# Antibody Fv design against a bacterial DUF4440 domain-containing protein

Target sequence: MPTPQKTLIDLEKKFWQSMVNQDTDTALEMLSEPSLMVSSHGAMKFDHASYRKMAEQGNMVVTSFELSDVEVVFPNDATAIVTYHVKQAVAPRGDGKKATQQEMNDSSTWVKNGKGWQCVMHTETPAEAAPTKH

Starting Fv, numbered sequentially along each chain: VH: QVQLVESGGGLIQPGGSLRLSCAVSGFSFDFQILTWVRQAPGKGLEWVSVISPNGRIYYADSVVGRFTISRDNSKNTLYLQMNSLRAEDTAVYYCASMEFAPFSSVLEEYWGQGTLVTVSS VL: DIQMTQSPSTLSASVGDRVTITCRASQSVYRYRAWYQQKPGKAPKLLIYDTSNLQSGVPSRFSGSGSGTEFTLTISSLQPDDFATYYCQQRDPSYRYTFGQGTKVDIK

Predicted starting complex, target first:
């Protein structure tokens, strides 16, 4: 059995992989209804229909990701907060040659219920790129 | 391909009203942050108003109380109702949208080509 | 409200030059910093958002940096396509968005 921490890390990666695979059904299994996204541009509230529409009809797709410095905090047995640094590549749909890479500091809030863990909130802010040997 | 097309500009007398429209195609409209920005002839850019997907609305001081931003998600159209128009409202009015990658802060921003509003006696 | 002041107002430079445009805010602006390019008769084009992130399709010769009250746009090697006017912008959900007054870049 994986540790509770490993379980959340795997869920976070599974969500990112669902975006890369454009597997919206898998993403929605992990999202609460509704869920929140918060960035430097404000907060957005999504229900499952809204997420599907954006993921399948939007002009931008995530093409790759790499998570690092992943930490998990459990305020209680039913709540987890995951934080990490991500290198992500994003491209216009159908035009992978125009992929751009961005480094971000992210967090996700996961809540456990009778159906398992669901992500209720994700935050993402820009990270300053620093040499790995700093 | 994302396209934004403004319409509804024209010549109007001071004190008059106009409604600008911005038709959006090529992506999901419901989850964009939508803005109006204007540019007086030969001048710089001036932000006018913003509406978020959650319905939060903000206005520039120069237009608050006179202009009303709204959106109709069923028609993929953003509106700007302009009342009590003044000469200093003369400008090209652009609509713009910010689209985020799903569950991400990575964004693209798209602009229309603008519609001219001239307020003159 | 936050006032945005760009410098210089105009500049002339040659192809290949390194060009730096500075924007100063009347208050500290954290990550809500953007840069736009506008060519005559065209709509503005976003180059950089959140201080240093390039919008897709923007050449890597463009970069942004800054903190506190001052932030910059740098073009590492000016190209003929870079003739334009550049605007800084701050975006803060708690405050009104504001643009700088613009910097016109003329190619010698």
């Amino acid at each position: 059995m994986p540790t509770p921490q490993k379980t959340l890390i795997d869920l976070e990666k599974k969500f990112w992989q669902s975006m890369v695979n454009q597997d919206t059904d898998t993403a929605l299994e992990m999202l609460s209804e509704p869920s929140l996204m918060v960035s430097s541009h404000g907060a957005m509230k999504f229900d499952h229909a809204s997420y599907r529409k954006m993921a399948e009809q939007g002009n931008m797709v995530v093409t790759s990701f790499e998570l690092s410095d992943v930490e998990v905090v459990f305020p209680n047995d039913a709540t987890a907060i995951v934080t990490y640094h991500v290198k992500q590549a994003v491209a216009p749909r159908g035009d992978g040659k125009k992929a751009t890479q961005q480094e971000m500091n992210d967090s996700s809030t996961w809540v456990k219920n009778g159906k398992g863990w669901q992500c209720v909130m994700h935050t993402e802010t820009p990270a300053e790129a620093a040499p790995t040997k700093h | 391909q994302v396209q934004l097309v403004e319409s509804g500009g024209g010549l109007i007398q001071p004190g008059g009203s106009l409604r600008l429209s911005c038709a959006v195609s090529g992506f999901s409209f419901d989850f964009q942050i939508l803005t109006w920005v204007r540019q007086a002839p030969g001048k710089g850019l001036e932000w006018v108003s913003v509406i978020s997907p959650n319905g939060r609305i903000y206005y520039a001081d120069s237009v608050v109380g006179r202009f009303t931003i709204s959106r109709d998600n069923s028609k993929n159209t953003l509106y700007l109702q302009m009342n009590s128009l003044r000469a200093e409202d003369t400008a090209v009015y652009y609509c713009a949208s910010m689209e985020f990658a799903p569950f991400s802060s990575v964004l693209e921003e798209y602009w229309g080509q603008g519609t001219l509003v001239t307020v003159s006696s | 409200d936050i006032q945005m002041t760009q410098s210089p107002s105009t500049l002339s430079a040659s192809v290949g030059d390194r060009v730096t445009i500075t924007c100063r805010a009347s208050q500290s602006v954290y990550r809500y910093r953007a840069w736009y390019q506008q060519k005559p008769g065209k709509a503005p084009k976003l180059l950089i958002y959140d201080t240093s992130n390039l919008q897709s399709g923007v050449p890597s010769r463009f970069s942004g940096s800054g903190s506190g009250t001052e932030f910059t746009l740098t073009i590492s090697s000016l190209q003929p396509d870079d003739f334009a006017t550049y605007y800084c912008q701050q975006r803060d959900p708690s405050y009104r968005y504001t643009f700088g007054q613009g910097t016109k870049v003329d190619i010698k």

All structures and outcomes here are computed predictions, and real binding may differ.

## CDR-H3 and CDR-L2

In the model, H:Pro102 to Thr with L:Ser56 to Gln appears to compromise binding (H: and L: mark the binder's heavy and light chains, and unprefixed residues are the target's). H:Thr102 keeps the proline's contacts with Tyr51 and Ala55. L:Gln56 reaches Pro92 and the Lys98 backbone, which the serine only grazes, but L:Asp50 loses its hydrogen bond to His41. Removing the proline may loosen CDR-H3, though neither replacement is tested alone.

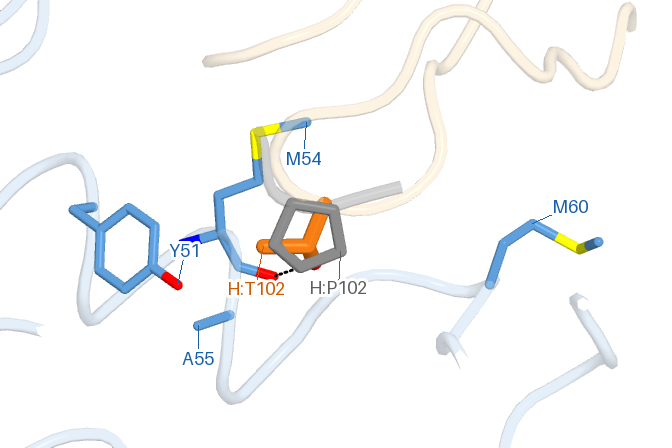
H:Pro102 to Thr near target Tyr51, Met54, Ala55 and Met60, with the old side chain gray, the new one orange and the target's residues blue. Each close-up shows one of several predicted models, with close polar atoms joined by dashes; the text goes by what most predictions agree on, which may be fewer bonds.

The mutant combining L:Asn53 to Trp and L:Ser56 to Arg is predicted to match the starting design in affinity. The tryptophan extends the contact from Gln102 to Glu103 and Pro126, while the arginine lies against Pro92 and hydrogen-bonds to Thr100. The added contacts bring no net benefit, so the starting design remains the running best.

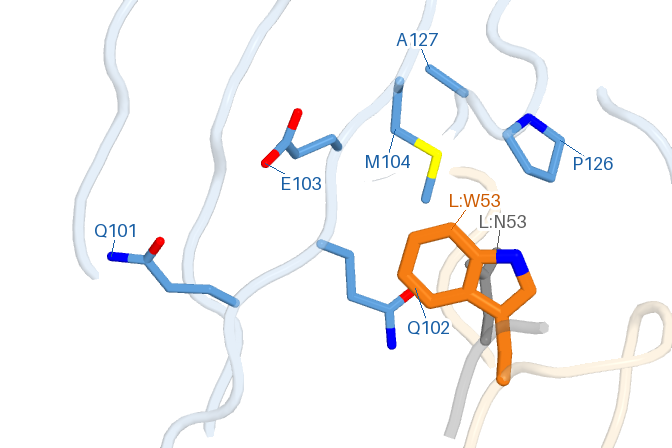
L:Asn53 to Trp beside target Gln102, Glu103, Met104 and Pro126.

## Around the target's His41 and Met44

With H:Pro53 to Phe and H:Leu107 to Val, the binder is predicted to hold the target more tightly. Both positions keep their partners, Met44 and His41 respectively. H:Met98 and L:Tyr32 now also touch His41, and H:Pro102 meets Met54, although hydrogen bonds to Gln88 and the Ser40 backbone disappear. An aromatic ring suits methionine, and the smaller valine may let its neighbors close around His41. This mutant becomes the running best.

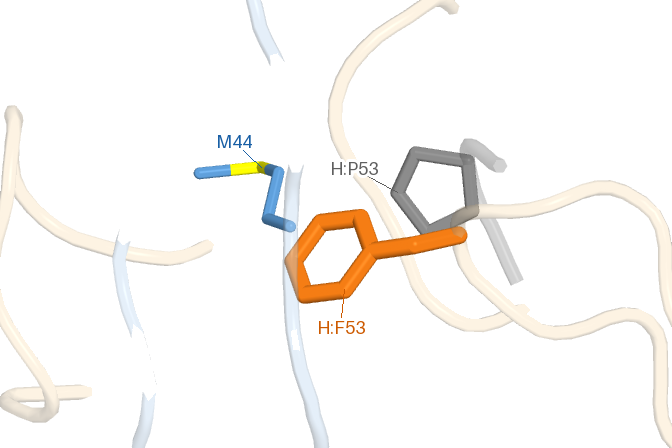
H:Pro53 to Phe beside target Met44.

H:Phe27 to Leu with H:Phe100 to Pro appears to weaken modelled binding. H:27 only brushes Gln57 with either side chain. H:100 trades ring contact with His41 for contact with Met44, while L:Tyr32 leaves His41 and H:Glu99 stops packing against Asn59 and Met60. The proline may reshape the loop, but the CDR-H1 replacement could also contribute.

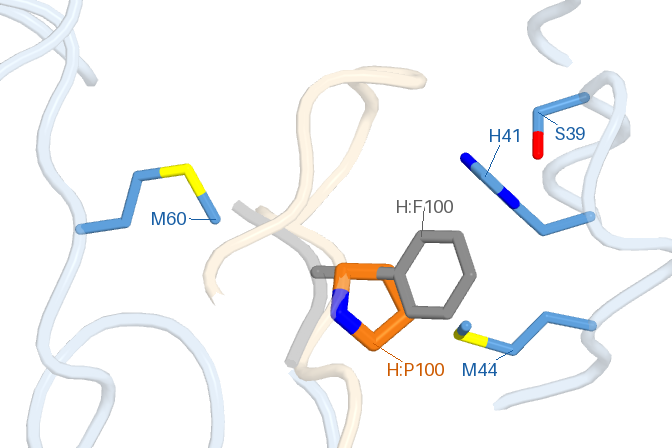
H:Phe100 to Pro near target Ser39, His41, Met44 and Met60.

Pairing H:Ser105 to Gly with H:Glu108 to Ser gives a predicted loss of affinity. Glycine preserves the backbone hydrogen bond to Glu124 but gives up the serine's side-chain bond and packing there. H:Ser108 scarcely reaches Met60, and H:Ala101 loses that residue too. Both shorter side chains remove contacts, which plausibly explains the loss.

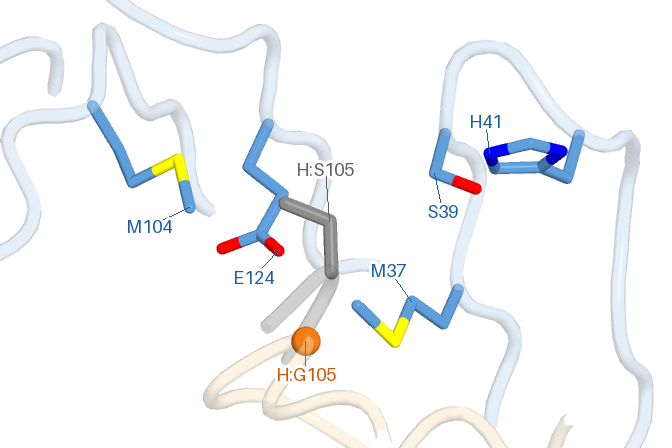
H:Ser105 to Gly near target Met37, Ser39, His41, Met104 and Glu124.

## The target's Met60 and the pocket at Phe15

With H:Ser28 to Pro and H:Ala101 to Leu, the binder is expected to bind more tightly. The serine touches only Gln57, whereas proline lies against Lys53, Gln57 and Gly58 at a helix end and may stiffen CDR-H1. Leucine offers Met60 a larger nonpolar surface. Nearby, H:Phe103 exchanges Leu31 and Phe46 for Trp16 and Met19. Both replacements join the running best.

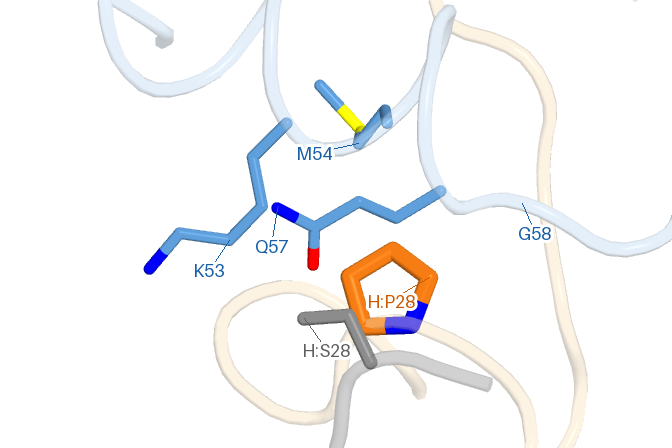
H:Ser28 to Pro beside target Lys53, Met54, Gln57 and Gly58.

In the predictions, H:Leu101 to Phe with H:Pro102 to Phe appears to compromise binding severely. H:Phe101 adds Met54 to its Met60 contact. H:Phe102 reaches beyond the proline's site to Phe15, Leu31, Ser35 and Met37, while H:Phe103 loses Cys119 and H:Ser104 loses its hydrogen bond to Glu124. Consecutive aromatic rings probably crowd the loop tip out of position.

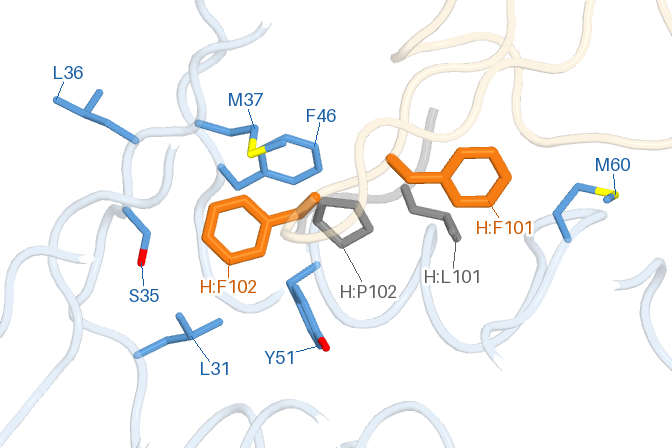
H:Leu101 to Phe and H:Pro102 to Phe among target Leu31, Met37, Phe46, Tyr51 and Met60.

The mutant carrying H:Phe103 to Ala and L:Ser56 to Gln shows a predicted drop in affinity. The phenylalanine sits among Phe15, Trp16, Met19, Cys119 and His122, and alanine retains only Phe15. L:Gln56 gains contact with Met60 and Thr100, but that presumably cannot offset an underfilled hydrophobic pocket.

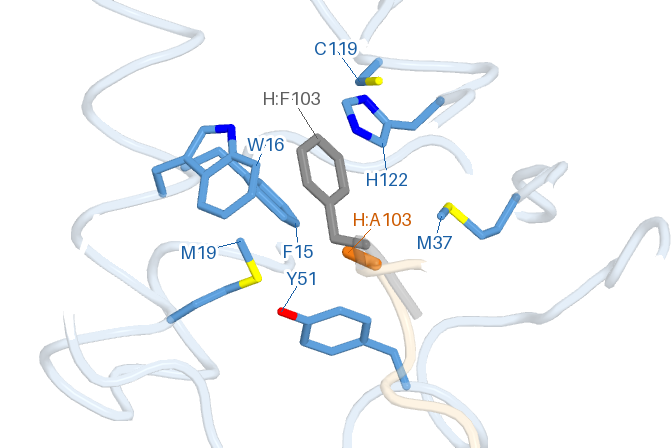
H:Phe103 to Ala among target Phe15, Trp16, Met19, Cys119 and His122.

With H:Leu101 to Ala and L:Asn53 to Leu, the binder is predicted to bind about as tightly as the running best. Alanine still touches Met60, and L:Leu53 adds Met104 and Pro126 to its Gln102 contact. Either the leucine at H:101 matters little or the light-chain replacement compensates. Neither change is kept.

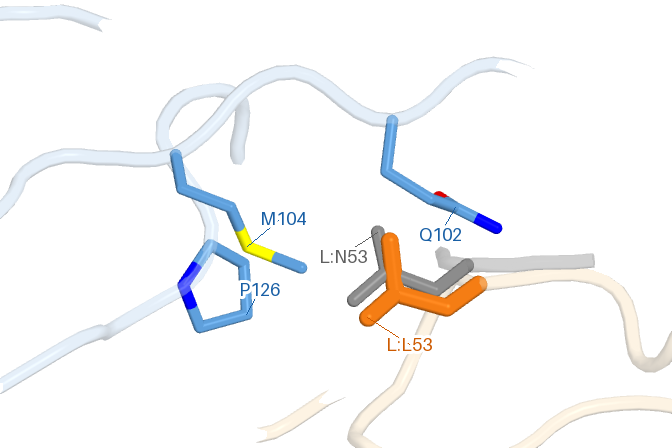
L:Asn53 to Leu beside target Gln102, Met104 and Pro126.

H:Phe103 to Lys with L:Asp50 to Leu appears to reduce computed binding sharply. Lysine forms a salt bridge with Glu12 but abandons Trp16, Met19 and Cys119. L:Leu50 keeps Pro126 and loses the aspartate's hydrogen bond to Ser40. Burying a charge in a largely nonpolar pocket is probably costly, and the lost bond may add to the penalty.

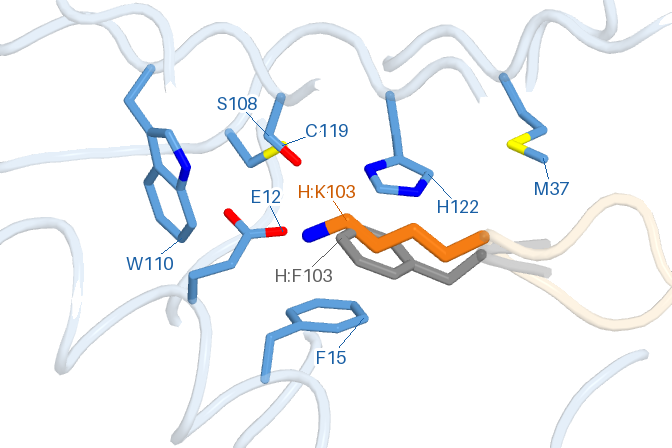
H:Phe103 to Lys near target Glu12, Phe15, Cys119 and His122.

## The target's strands and the pocket lining

For H:Val106 to Ser with L:Ser56 to Gln, predicted affinity is roughly unchanged. H:Ser106 keeps Val90, drops Gln88 and replaces packing against Gln102 with a hydrogen bond. L:Gln56 bonds to the Val90 backbone, while backbone bonds to His122 and Gln102 are lost elsewhere. The trades seem to balance, suggesting that H:106 need not be hydrophobic.

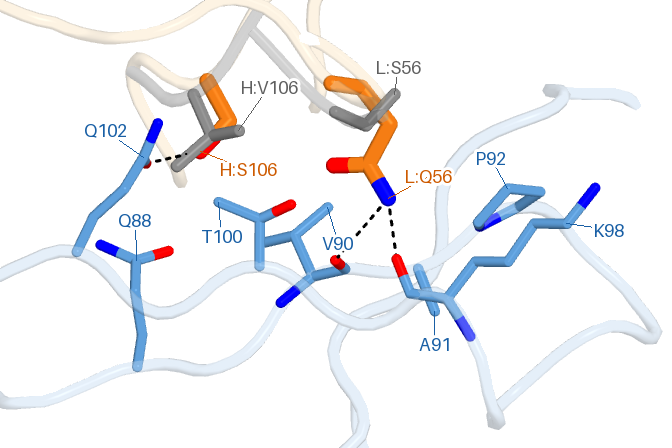
H:Val106 to Ser and L:Ser56 to Gln near target Gln88, Val90, Thr100 and Gln102.

With H:Phe103 to Tyr and L:Ser56 to Gly, modelled binding is about as tight as before. Tyrosine preserves the ring's pocket contacts and hydrogen-bonds to Glu12, Ser108 and His122. These bonds may only repay the cost of burying a hydroxyl. Glycine, like the serine, hardly meets the target, and the running best stands.

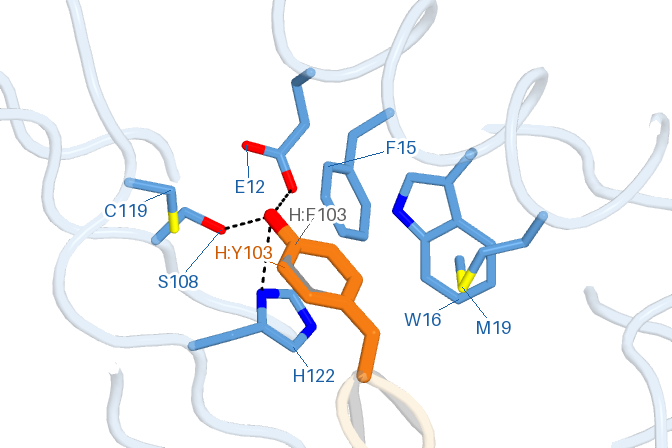
H:Phe103 to Tyr among target Glu12, Phe15, Trp16, Ser108 and His122.

In the model, H:Val106 to Ala with H:Glu108 to Met appears to boost binding. Alanine keeps only Val90, while methionine spans Met60 and Pro92, a nonpolar patch that should suit it better than glutamate. L:Ser56 gains contact with Pro92 and the Val90 backbone, and L:Arg31 bonds to the His41 backbone. Hydrogen bonds to His122, Glu124 and Gln102 are lost. The pair enters the running best, with their individual shares unresolved.

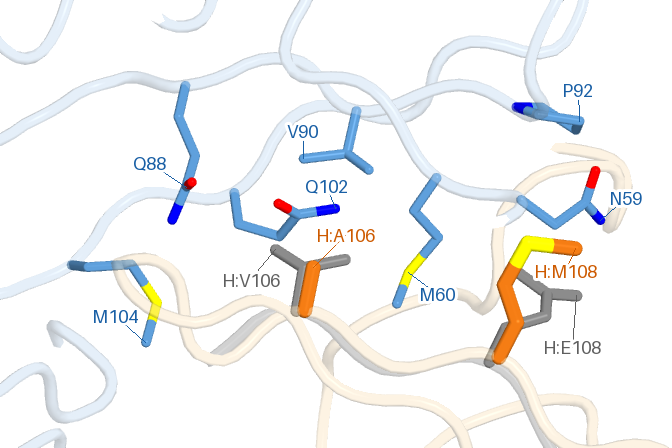
H:Val106 to Ala and H:Glu108 to Met near target Met60, Gln88, Val90 and Pro92.

## The flanking CDRs

Combining H:Pro28 to Leu with H:Phe53 to Gly gives a predicted affinity loss. Leucine finds no stable contact where proline meets the helix end, and the salt bridge from H:Asp30 to Lys53 disappears. Glycine gives up the ring's coverage of His41 through Met44, barely reaching the latter. Either loss could account for the result.

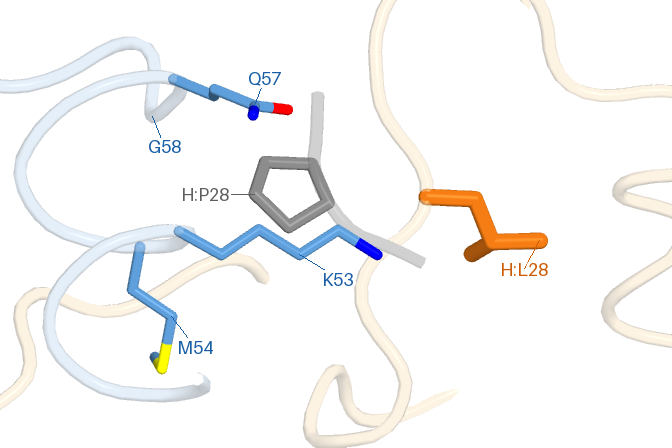
H:Pro28 to Leu near target Lys53, Met54, Gln57 and Gly58.

With H:Leu34 to His and H:Ser52 to Thr, the binder is expected to bind about equally well. Neither position makes lasting contact with the target before or after. L:Arg31 loses its bonds to the Ser40 and His41 backbones while L:Arg91 gains one to Ser40, an indirect shift with no clear cause. The running best is unchanged.

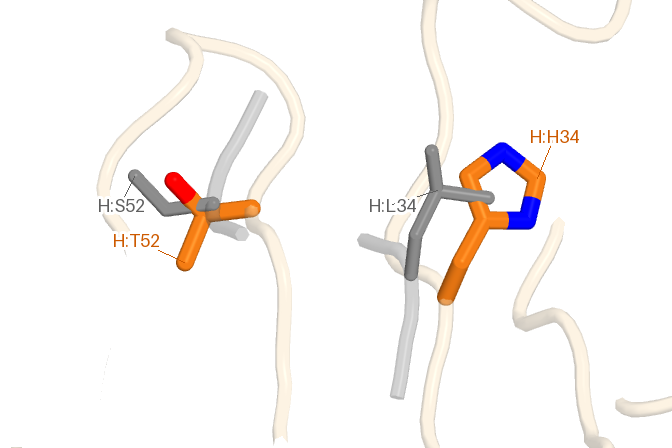
H:Leu34 to His and H:Ser52 to Thr, with no target residue close enough to draw.

L:Asn53 to Leu with L:Arg96 to Pro appears neutral in the predictions. The leucine leaves Gln102 for Met104 and Pro126, and L:96 stays clear of the target. H:Ser104 regains its bond to Glu124, but L:Arg31 loses its bonds to Ser40 and His41. Added nonpolar contact at L:53 again yields no net gain, and the pair is dropped.

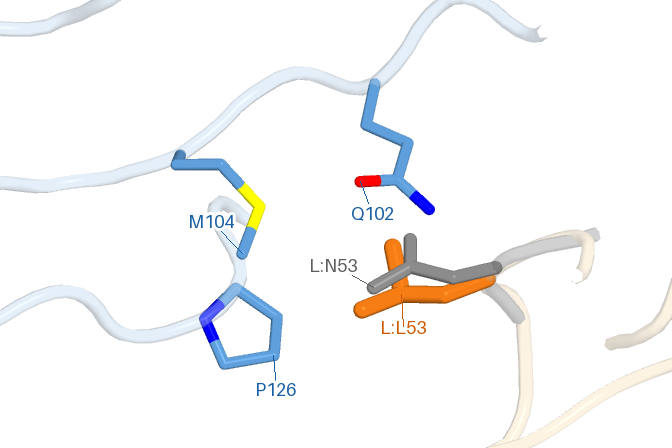
L:Asn53 to Leu near target Gln102, Met104 and Pro126.

## The interface as a whole

The best design carries H:Ser28 to Pro, H:Pro53 to Phe, H:Ala101 to Leu, H:Val106 to Ala, H:Leu107 to Val and H:Glu108 to Met. It is predicted to bind far better than the start, with a confidently modelled interface.

Final sequence: VH: QVQLVESGGGLIQPGGSLRLSCAVSGFPFDFQILTWVRQAPGKGLEWVSVISFNGRIYYADSVVGRFTISRDNSKNTLYLQMNSLRAEDTAVYYCASMEFLPFSSAVMEYWGQGTLVTVSS VL: DIQMTQSPSTLSASVGDRVTITCRASQSVYRYRAWYQQKPGKAPKLLIYDTSNLQSGVPSRFSGSGSGTEFTLTISSLQPDDFATYYCQQRDPSYRYTFGQGTKVDIK

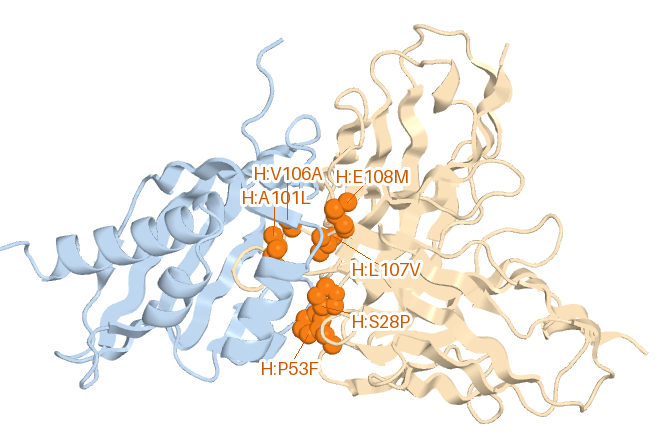
The final complex, with the target pale blue, the binder pale orange and side chains that differ from the start as orange spheres.

The predictions favor a CDR-H3 that places Phe or Tyr at H:103 in the pocket of Phe15, Trp16, Met19, Cys119 and His122. They favor keeping H:Pro102 against Tyr51 and Met54, H:Phe100 against His41, and the H:Ser105 hydroxyl on Glu124. Around this core, the preferred design has methionine at H:108 across Met60 and Pro92, small residues at H:106 and H:107, proline at H:28 by the helix end, and an aromatic ring at H:53 over Met44. It also retains the polar links from H:Asp30 to Lys53 and L:Asp50 to Ser40.

Because every replacement is tested in a pair, these preferences are inferences. The predictions argue against a small or charged residue at H:103, aromatic rings at both H:101 and H:102, proline at H:100, and shortening H:105 and H:108 together. Larger side chains at L:53 and L:56 add contacts without an evident gain in predicted affinity.